Mutating a nanobody against an NYN domain-containing protein

The target, an NYN domain-containing protein from Pseudomonadota: MFYKDERLALFIDGSNLYAAAKALGFDIDYKLLRQEFERRGKLVRAFYYTALLENDEYSPIRPLVDWLNYNGYTMVTKPAKEYTDAQGRRKVKGNMDIELAVNAMELAPRLDHAVLFSGDGDFRPLVEAMQRQGVRVSVVSTIRSQPPMIADELRRQADNFIELDALRDVIGRPPRETREPEAAPVQRAEV

The starting binder, a nanobody: DVQLVESGGGLVQPGGSLRLSCAASGFTISNYMMGWFRQAPGKEREFIGAIMYRDDFTWYAYSEKGRFTISRDNSKNTLYLQMNSLRPEDTAVYYCAAHYSTFLHSDEYDYWGQGTLVTVSS

Predicted starting complex, target first:
Amino acid sequence: MFYKDERLALFIDGSNLYAAAKALGFDIDYKLLRQEFERRGKLVRAFYYTALLENDEYSPIRPLVDWLNYNGYTMVTKPAKEYTDAQGRRKVKGNMDIELAVNAMELAPRLDHAVLFSGDGDFRPLVEAMQRQGVRVSVVSTIRSQPPMIADELRRQADNFIELDALRDVIGRPPRETREPEAAPVQRAEV
Amino acid sequence: DVQLVESGGGLVQPGGSLRLSCAASGFTISNYMMGWFRQAPGKEREFIGAIMYRDDFTWYAYSEKGRFTISRDNSKNTLYLQMNSLRPEDTAVYYCAAHYSTFLHSDEYDYWGQGTLVTVSS
Repeated sequence: MFYKDERLALFIDGSNLYAAAKALGFDIDYKLLRQEFERRGKLVRAFYYTALLENDEYSPIRPLVDWLNYNGYTMVTKPAKEYTDAQGRRKVKGNMDIELAVNAMELAPRLDHAVLFSGDGDFRPLVEAMQRQGVRVSVVSTIRSQPPMIADELRRQADNFIELDALRDVIGRPPRETREPEAAPVQRAEV
Repeated sequence: DVQLVESGGGLVQPGGSLRLSCAASGFTISNYMMGWFRQAPGKEREFIGAIMYRDDFTWYAYSEKGRFTISRDNSKNTLYLQMNSLRPEDTAVYYCAAHYSTFLHSDEYDYWGQGTLVTVSS
């Protein structure tokens, strides 16, 4: 439940939200997302947390990060690290949970309602801590993906659970036109 | 049928200017992040810049250093690249591309044009 005059903040776990929307088959329009929550309350801050691979001038995520920063989001980023596991597979490490939790607790005295965009059960203690400070906490994730993205303990702890798929028509981008993916042009034929 | 067609390439002298066009059909470019790329002979494809869906926000690769401007005309469903102060190293085939997703953890663009050749030579 949202109250029109409540002080509201968004805490967006970037990679978790991306995975949830992708699993549901839609892409999020982040301008519409911010506008919807501005309609629901007095939006104090919208934080977006993501790890970035360093030193990639044309990094695919960089345009989104820059756009969000110019469009009313506070970007919180850190360098992602690559490593090789015991099986020789390349993995990426860049968890933002601590940064989100610290920021959320720092802002809690100024909030009536926090909206957490993550299904990660590791956030259960954060939700409890904010509630002890008198902050209502809503969690945005999905039970409709396979497997569900929302952890049971997080859902039970939250004051509200908001099903991401139910937001599709409000914050989703138009469906893409149906086309088969095209390969990039072959450079050698053009010399 | 989805199609991107670049035009406006050609021969230009160093210091000159050129405007490339990318006409789209079969989809609405304002619903896509639209980008420009180039590929010189023997080199890897290079990102030039892009314009965000439903917004005039643009960003550019450091290498162009403020000489290039991306714009679009939604009524004509056409993307533009204005190139100024051209140098011989700008000689390349120029491509436009469209990407639907707002997350680019991969370099996949949904649609590509066939390219237009720009030659900068005195």

The site includes a helical surface around target Pro63, Leu64 and Trp67, a patch around Tyr18 and Asp27, and a loop running from Arg173 to Arg179. All structures here are computer models, and their effects on binding are predicted rather than measured. Residues are numbered sequentially along each chain, not by an antibody scheme. Each round mutates the working design, the best binder so far.

Round 1. Binder Tyr53, in CDR2, rests against target Asp29 and Arg173. How should Tyr53Lys rank against the working design? Result: Below it in predicted binding. The variant has no reliable pose, but lysine plausibly sacrifices ring packing while bringing positive charge near target Arg173.

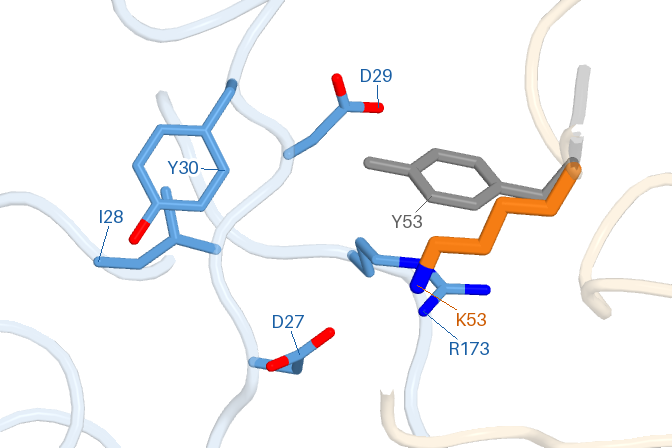
Tyr53Lys is overlaid on the earlier pose, with the old side chain gray, the new one orange, and target residues, including Asp29 and Arg173, blue. The close-ups each come from a single predicted structure, whose polar contacts are dashed; the text counts only contacts that most of the models share.

Round 2. Binder Asp55, in CDR2, hydrogen-bonds to target Trp67. Is Asp55Trp likely to gain or lose affinity? Result: It is predicted to lose affinity. Its placement is uncertain, though tryptophan lacks the oxygen atoms that can accept this bond.

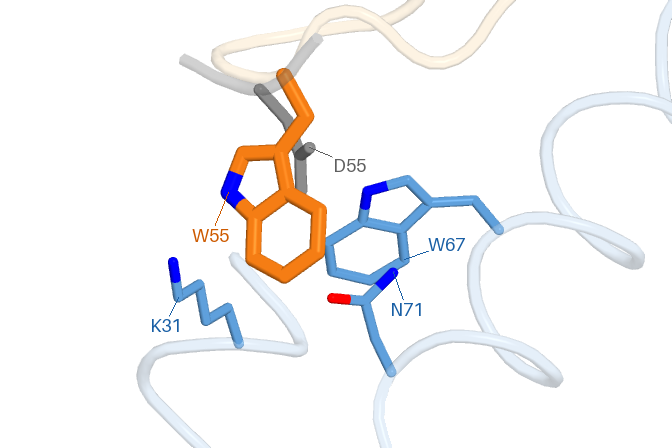
Asp55Trp is shown with target Lys31, Trp67 and Asn71.

Round 3. Binder Asp110, in CDR3, forms a salt bridge with target Arg176. Would Asp110Trp be a gain or a loss for binding? Result: A predicted loss. No dependable pose emerges, and the missing negative charge is a likely cause.

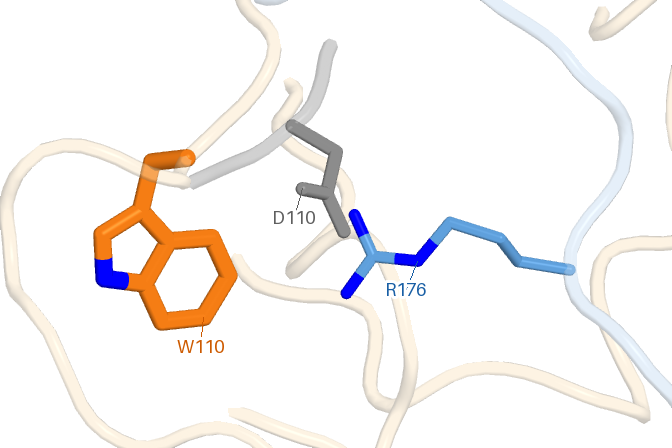
Asp110Trp is overlaid on the earlier pose beside target Arg176.

Round 4. Binder Ser101, in CDR3, only grazes target Asp27 and Arg173. Is Ser101Lys bad news for binding? Result: Yes, predicted binding suffers. The new contacts are unclear, but a long, positive side chain may be crowded here or repelled by target Arg173.

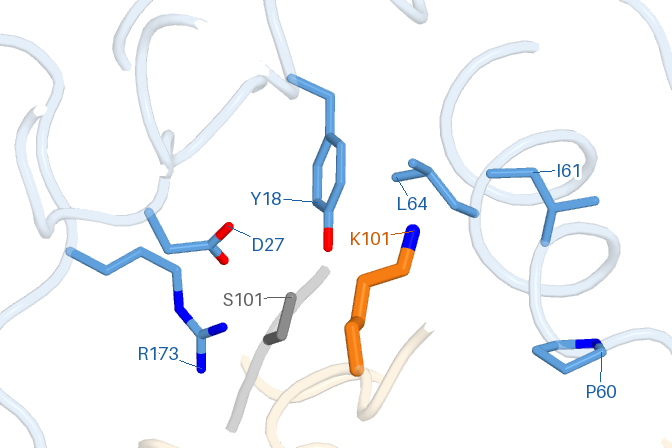
Ser101Lys is overlaid on the earlier pose near target Tyr18, Asp27 and Arg173.

Round 5. Binder Met52, in CDR2, lies against target Trp67. Would dropping Met52Asp mean missing a better binder? Result: No, computed binding declines. The pose is unresolved, but a short, charged side chain probably makes a poor partner for this aromatic surface.

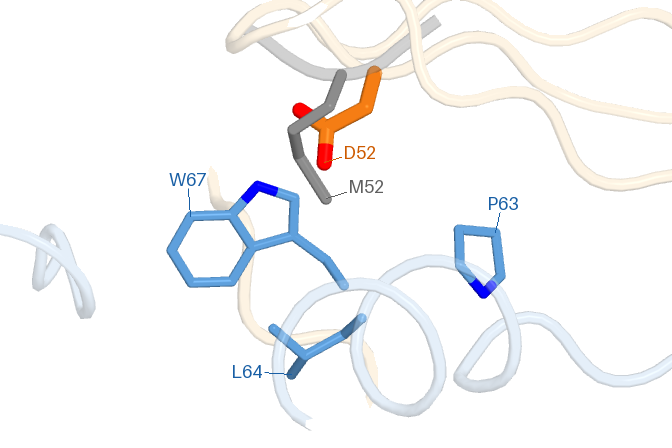
Met52Asp is shown with target Pro63, Leu64 and Trp67.

Round 6. Met52Pro replaces the same binder methionine beside target Trp67. Where should it rank? Result: Below the working design in predicted binding, with no trustworthy pose. Both replacements lack methionine's flexible nonpolar reach, which may explain both results.

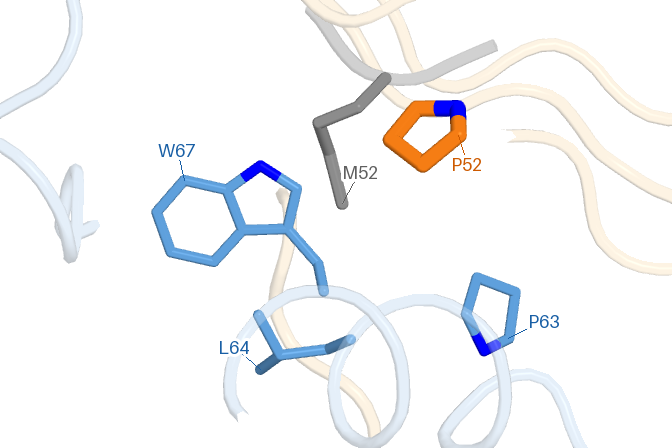
Met52Pro is shown with target Pro63, Leu64 and Trp67.

Round 7. Asp110Pro replaces the binder's salt-bridge partner for target Arg176. Is affinity likely to rise or fall? Result: It is expected to fall. The geometry is uncertain, but proline offers no charge and may also distort CDR3.

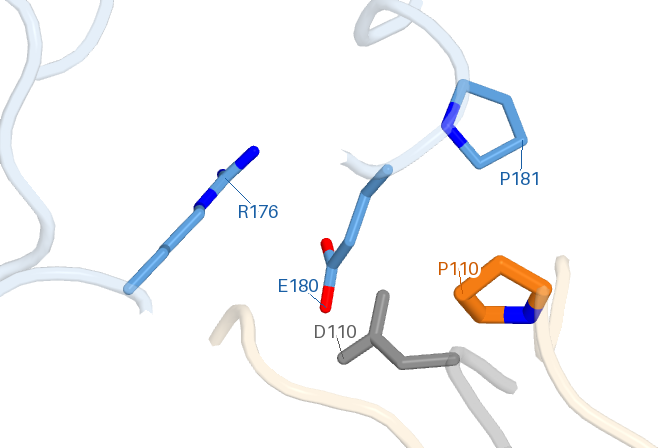
Asp110Pro is shown with target Arg176, Glu180 and Pro181.

Round 8. Asp55Lys reverses the charge of the binder residue that bonds to target Trp67. Is that a gain or a loss? Result: A loss in modelled binding, without a settled pose. Lysine cannot accept the hydrogen bond and may repel target Lys31.

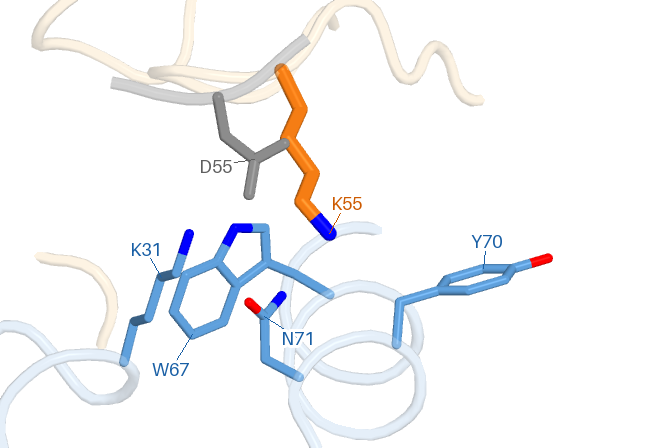
Asp55Lys is shown with target Lys31, Trp67, Tyr70 and Asn71.

Round 9. Asp110Gly removes the binder side chain that pairs with target Arg176. Does that hurt? Result: Yes, predicted binding weakens, and the pose is unreliable. Bulky, rigid and minimal replacements all fall short, suggesting that the charge itself matters.

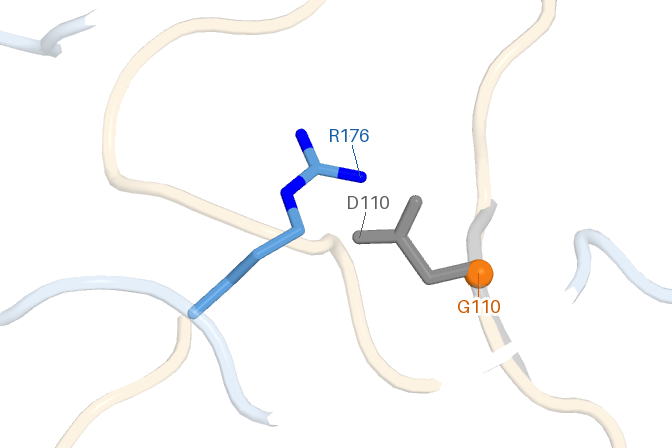
Asp110Gly is overlaid on the earlier pose beside target Arg176.

Round 10. Asp55Leu puts a nonpolar side chain where the binder hydrogen-bonds to target Trp67. Would skipping it mean missing a better binder? Result: No, predicted binding declines, so the starting sequence remains the working design. The contacts are uncertain, but all three substitutions here point to a need for aspartate's carboxylate.

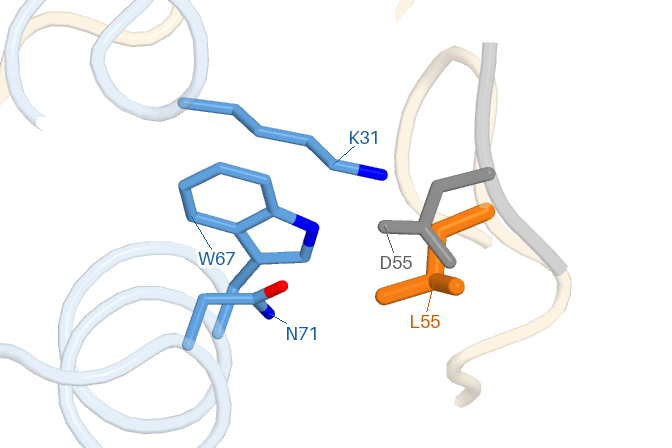
Asp55Leu is shown with target Lys31, Trp67 and Asn71.

Round 11. Binder Arg54, in CDR2, makes no consistent contact with the target. How should Arg54Ser rank against the working design? Result: Far above it in predicted binding, and the mutation is carried forward. Ser54 only brushes target Trp67. Binder Asn31, Phe37 and Phe47 gain packing against target Pro174, Pro60 and Ser59, respectively, while binder Phe47, Tyr53 and Tyr100 lose it against target Tyr58, Asp29 and Pro174. Removing a bulky positive residue may let the binder settle better on this arginine-bearing site.

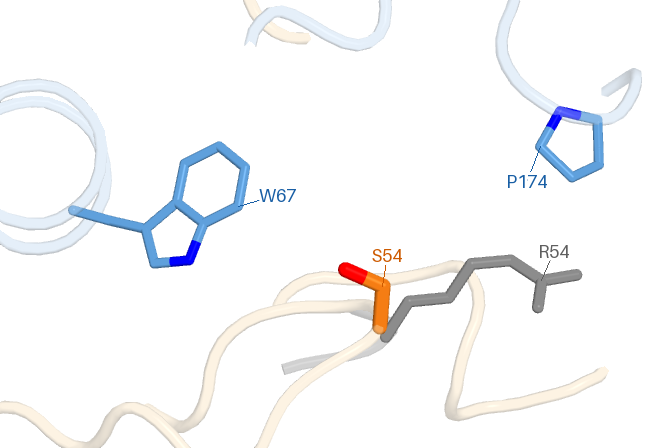
Arg54Ser is shown with target Trp67 and Pro174.

Round 12. Binder Tyr111, in CDR3, leans on target Arg179. Is Tyr111Phe likely to gain or lose affinity? Result: Neither; predicted affinity roughly holds, and the mutation is not kept. Phe111 lightly touches target Glu177 and Arg179, and some contacts elsewhere disappear, including binder Tyr109's hydrogen bond to the target Pro60 backbone. The hydroxyl seems dispensable in this design.

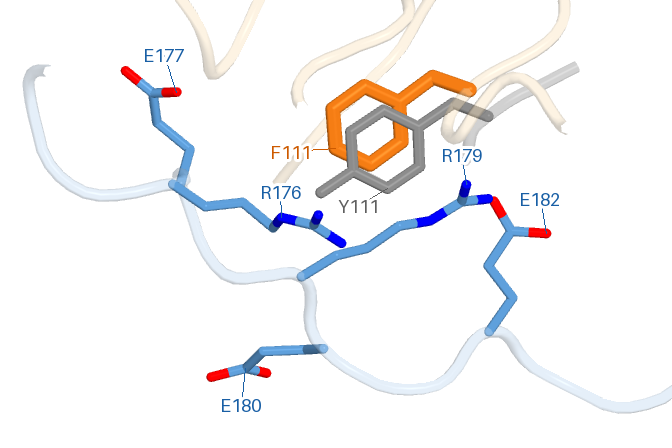
Tyr111Phe is shown with target Arg176, Glu177 and Arg179.

Round 13. Binder His99, in CDR3, sits against target Ile61. Would His99Arg be a gain or a loss for binding? Result: A large predicted gain, and it joins Arg54Ser in the working design. Arg99 itself hardly contacts target Ile61, but binder Leu104 now packs there, and binder Tyr111 hydrogen-bonds to target Arg176. Binder Asp55 and Tyr62 lose packing against target Trp67 and Tyr58. The benefit may be indirect, through a rearranged CDR3.

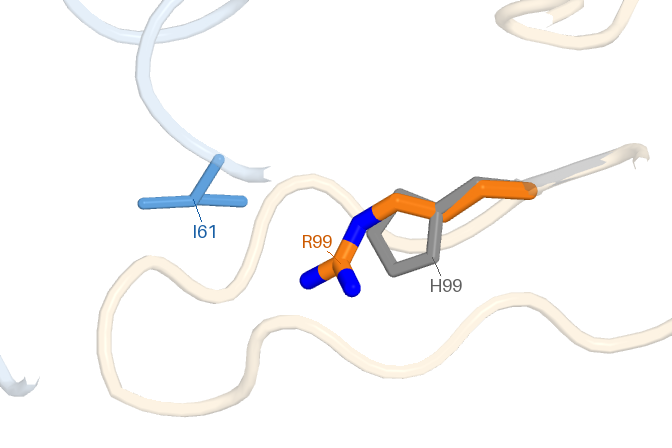
His99Arg is shown with target Ile61.

Round 14. Binder Tyr53 now contacts target Trp67 and Arg173. Is Tyr53Trp bad news? Result: No, it is neutral news: predicted binding is about the same, and tyrosine stays. Trp53 keeps both contacts and also reaches target Leu64. Together with the lysine result, this suggests that an aromatic ring matters more than its size.

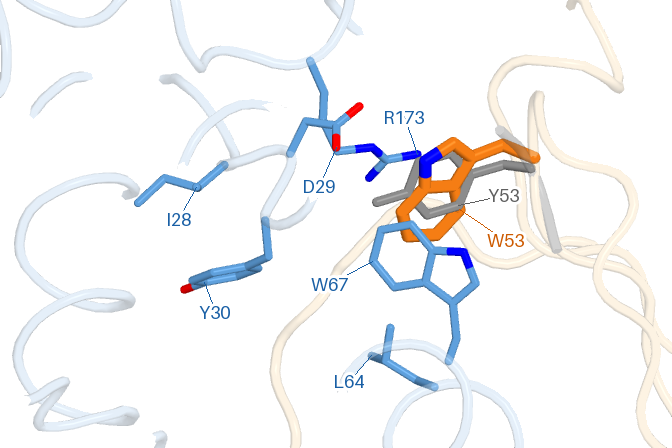
Tyr53Trp is shown with target Leu64, Trp67 and Arg173.

Round 15. Binder Phe103, in CDR3, packs against target Tyr18. Would dropping Phe103Ile mean missing a better binder? Result: No, computed binding declines. Ile103 still meets target Tyr18, but binder Thr102 and Tyr109 lose hydrogen bonds to target Asp27 and Pro60. A flat ring may support the loop better than a branched side chain.

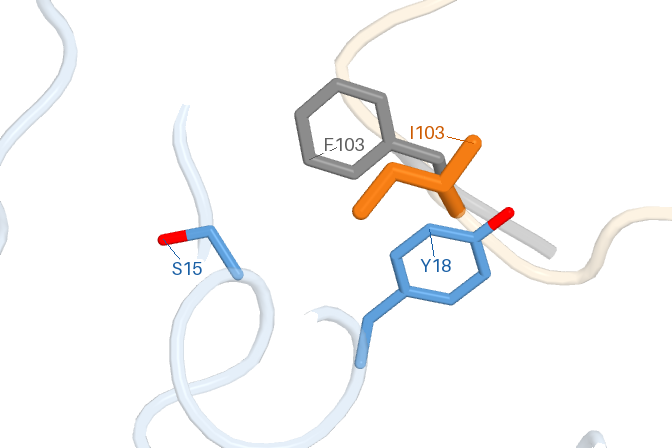
Phe103Ile is shown with target Ser15 and Tyr18.

Round 16. Binder Ala50, in CDR2, touches target Pro63. How should Ala50Val rank? Result: Below the working design in predicted binding. Val50 keeps that contact, but binder Phe37 and Tyr100 lose packing against target Pro60 and Pro175. Binder Thr102 gains contact with target Leu64 while losing its backbone bond to Asp27. The added bulk may nudge the interface out of alignment.

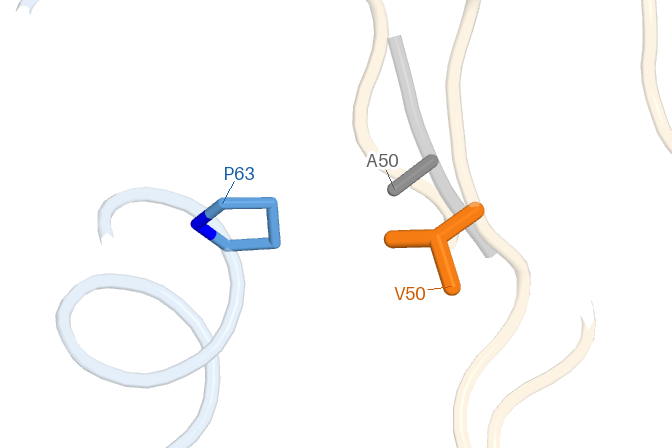
Ala50Val is shown with target Pro63.

Round 17. Binder Tyr100, in CDR3, lies along target Asp27, Arg173, Pro175 and Arg176, with hydrogen bonds to Arg173 and the Pro174 backbone. Is Tyr100Trp likely to gain or lose affinity? Result: It is predicted to lose affinity. Trp100 keeps the bond to target Arg173 and adds one to Asp27, but the Pro174 bond disappears, as do bonds from binder Thr102 and Tyr109. Tyrosine's shape and hydroxyl probably fit this loop better.

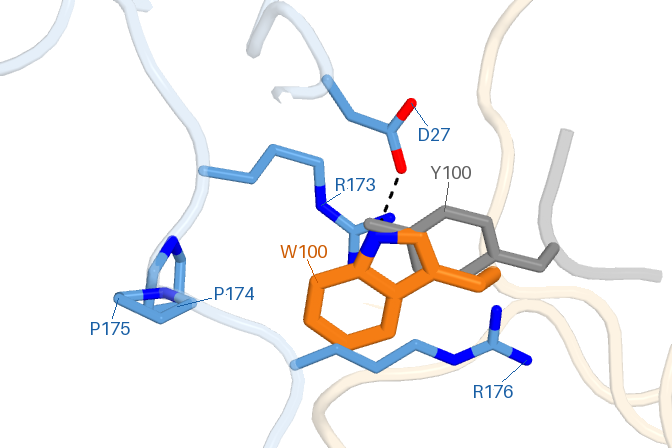
Tyr100Trp is shown with target Asp27 and Arg173 through Arg176.

Round 18. Binder Asn31, in CDR1, bonds through its backbone to target Arg173, touches Pro174, and hydrogen-bonds to the Pro174 and Pro175 backbones. Would Asn31Glu be a gain or a loss? Result: A large loss in predicted binding. Only the Arg173 bond survives at this position, and binder Tyr100, Thr102 and Tyr109 also lose contacts. The likely reason is that glutamate is longer and cannot donate hydrogen bonds to backbone carbonyls as asparagine's amide can.

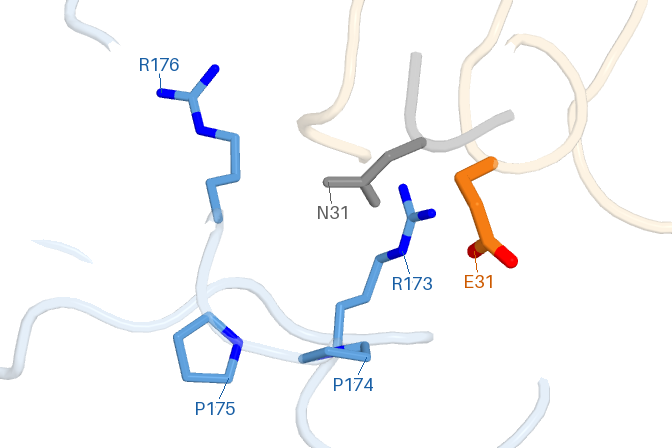
Asn31Glu is shown with target Arg173 through Arg176.

The best design carries Arg54Ser and His99Arg and is predicted to bind far better than the start, in a confidently modelled pose: DVQLVESGGGLVQPGGSLRLSCAASGFTISNYMMGWFRQAPGKEREFIGAIMYSDDFTWYAYSEKGRFTISRDNSKNTLYLQMNSLRPEDTAVYYCAARYSTFLHSDEYDYWGQGTLVTVSS

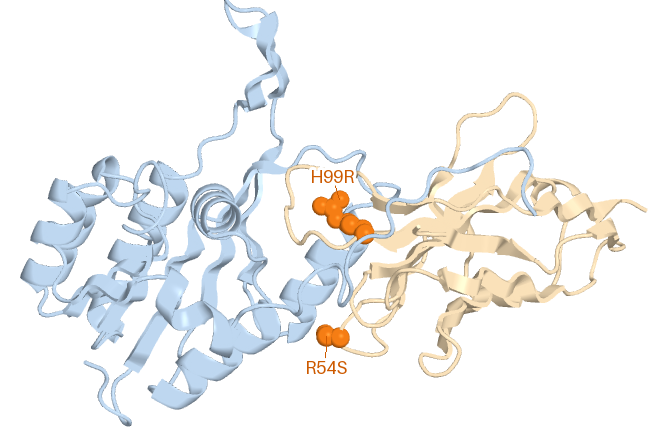
The final complex shows the target in pale blue and the binder in pale orange, with the changed side chains as orange spheres.

What does this target want from a binder? On its helical surface, the predictions favor a small binder Ala50 against target Pro63, with flexible, nonpolar Met52 and an aromatic residue at 53 against target Trp67. They also favor aromatic Phe103 against target Tyr18. Acidic residues suit two binder positions: Asp55 pairs with target Lys31 and Trp67 in the final model, and Asp110 pairs with target Arg176. The target backbone around Pro174 appears best served by the hydrogen-bond donors of binder Asn31 and Tyr100.

The predictions also favor serine at binder position 54 and arginine at 99, both of which hardly touch the target and probably help other residues fit. They disfavor removing either aspartate, adding bulk at 50 or 100, losing the ring at 103, or placing glutamate at 31, aspartate or proline at 52, or lysine at 53 or 101.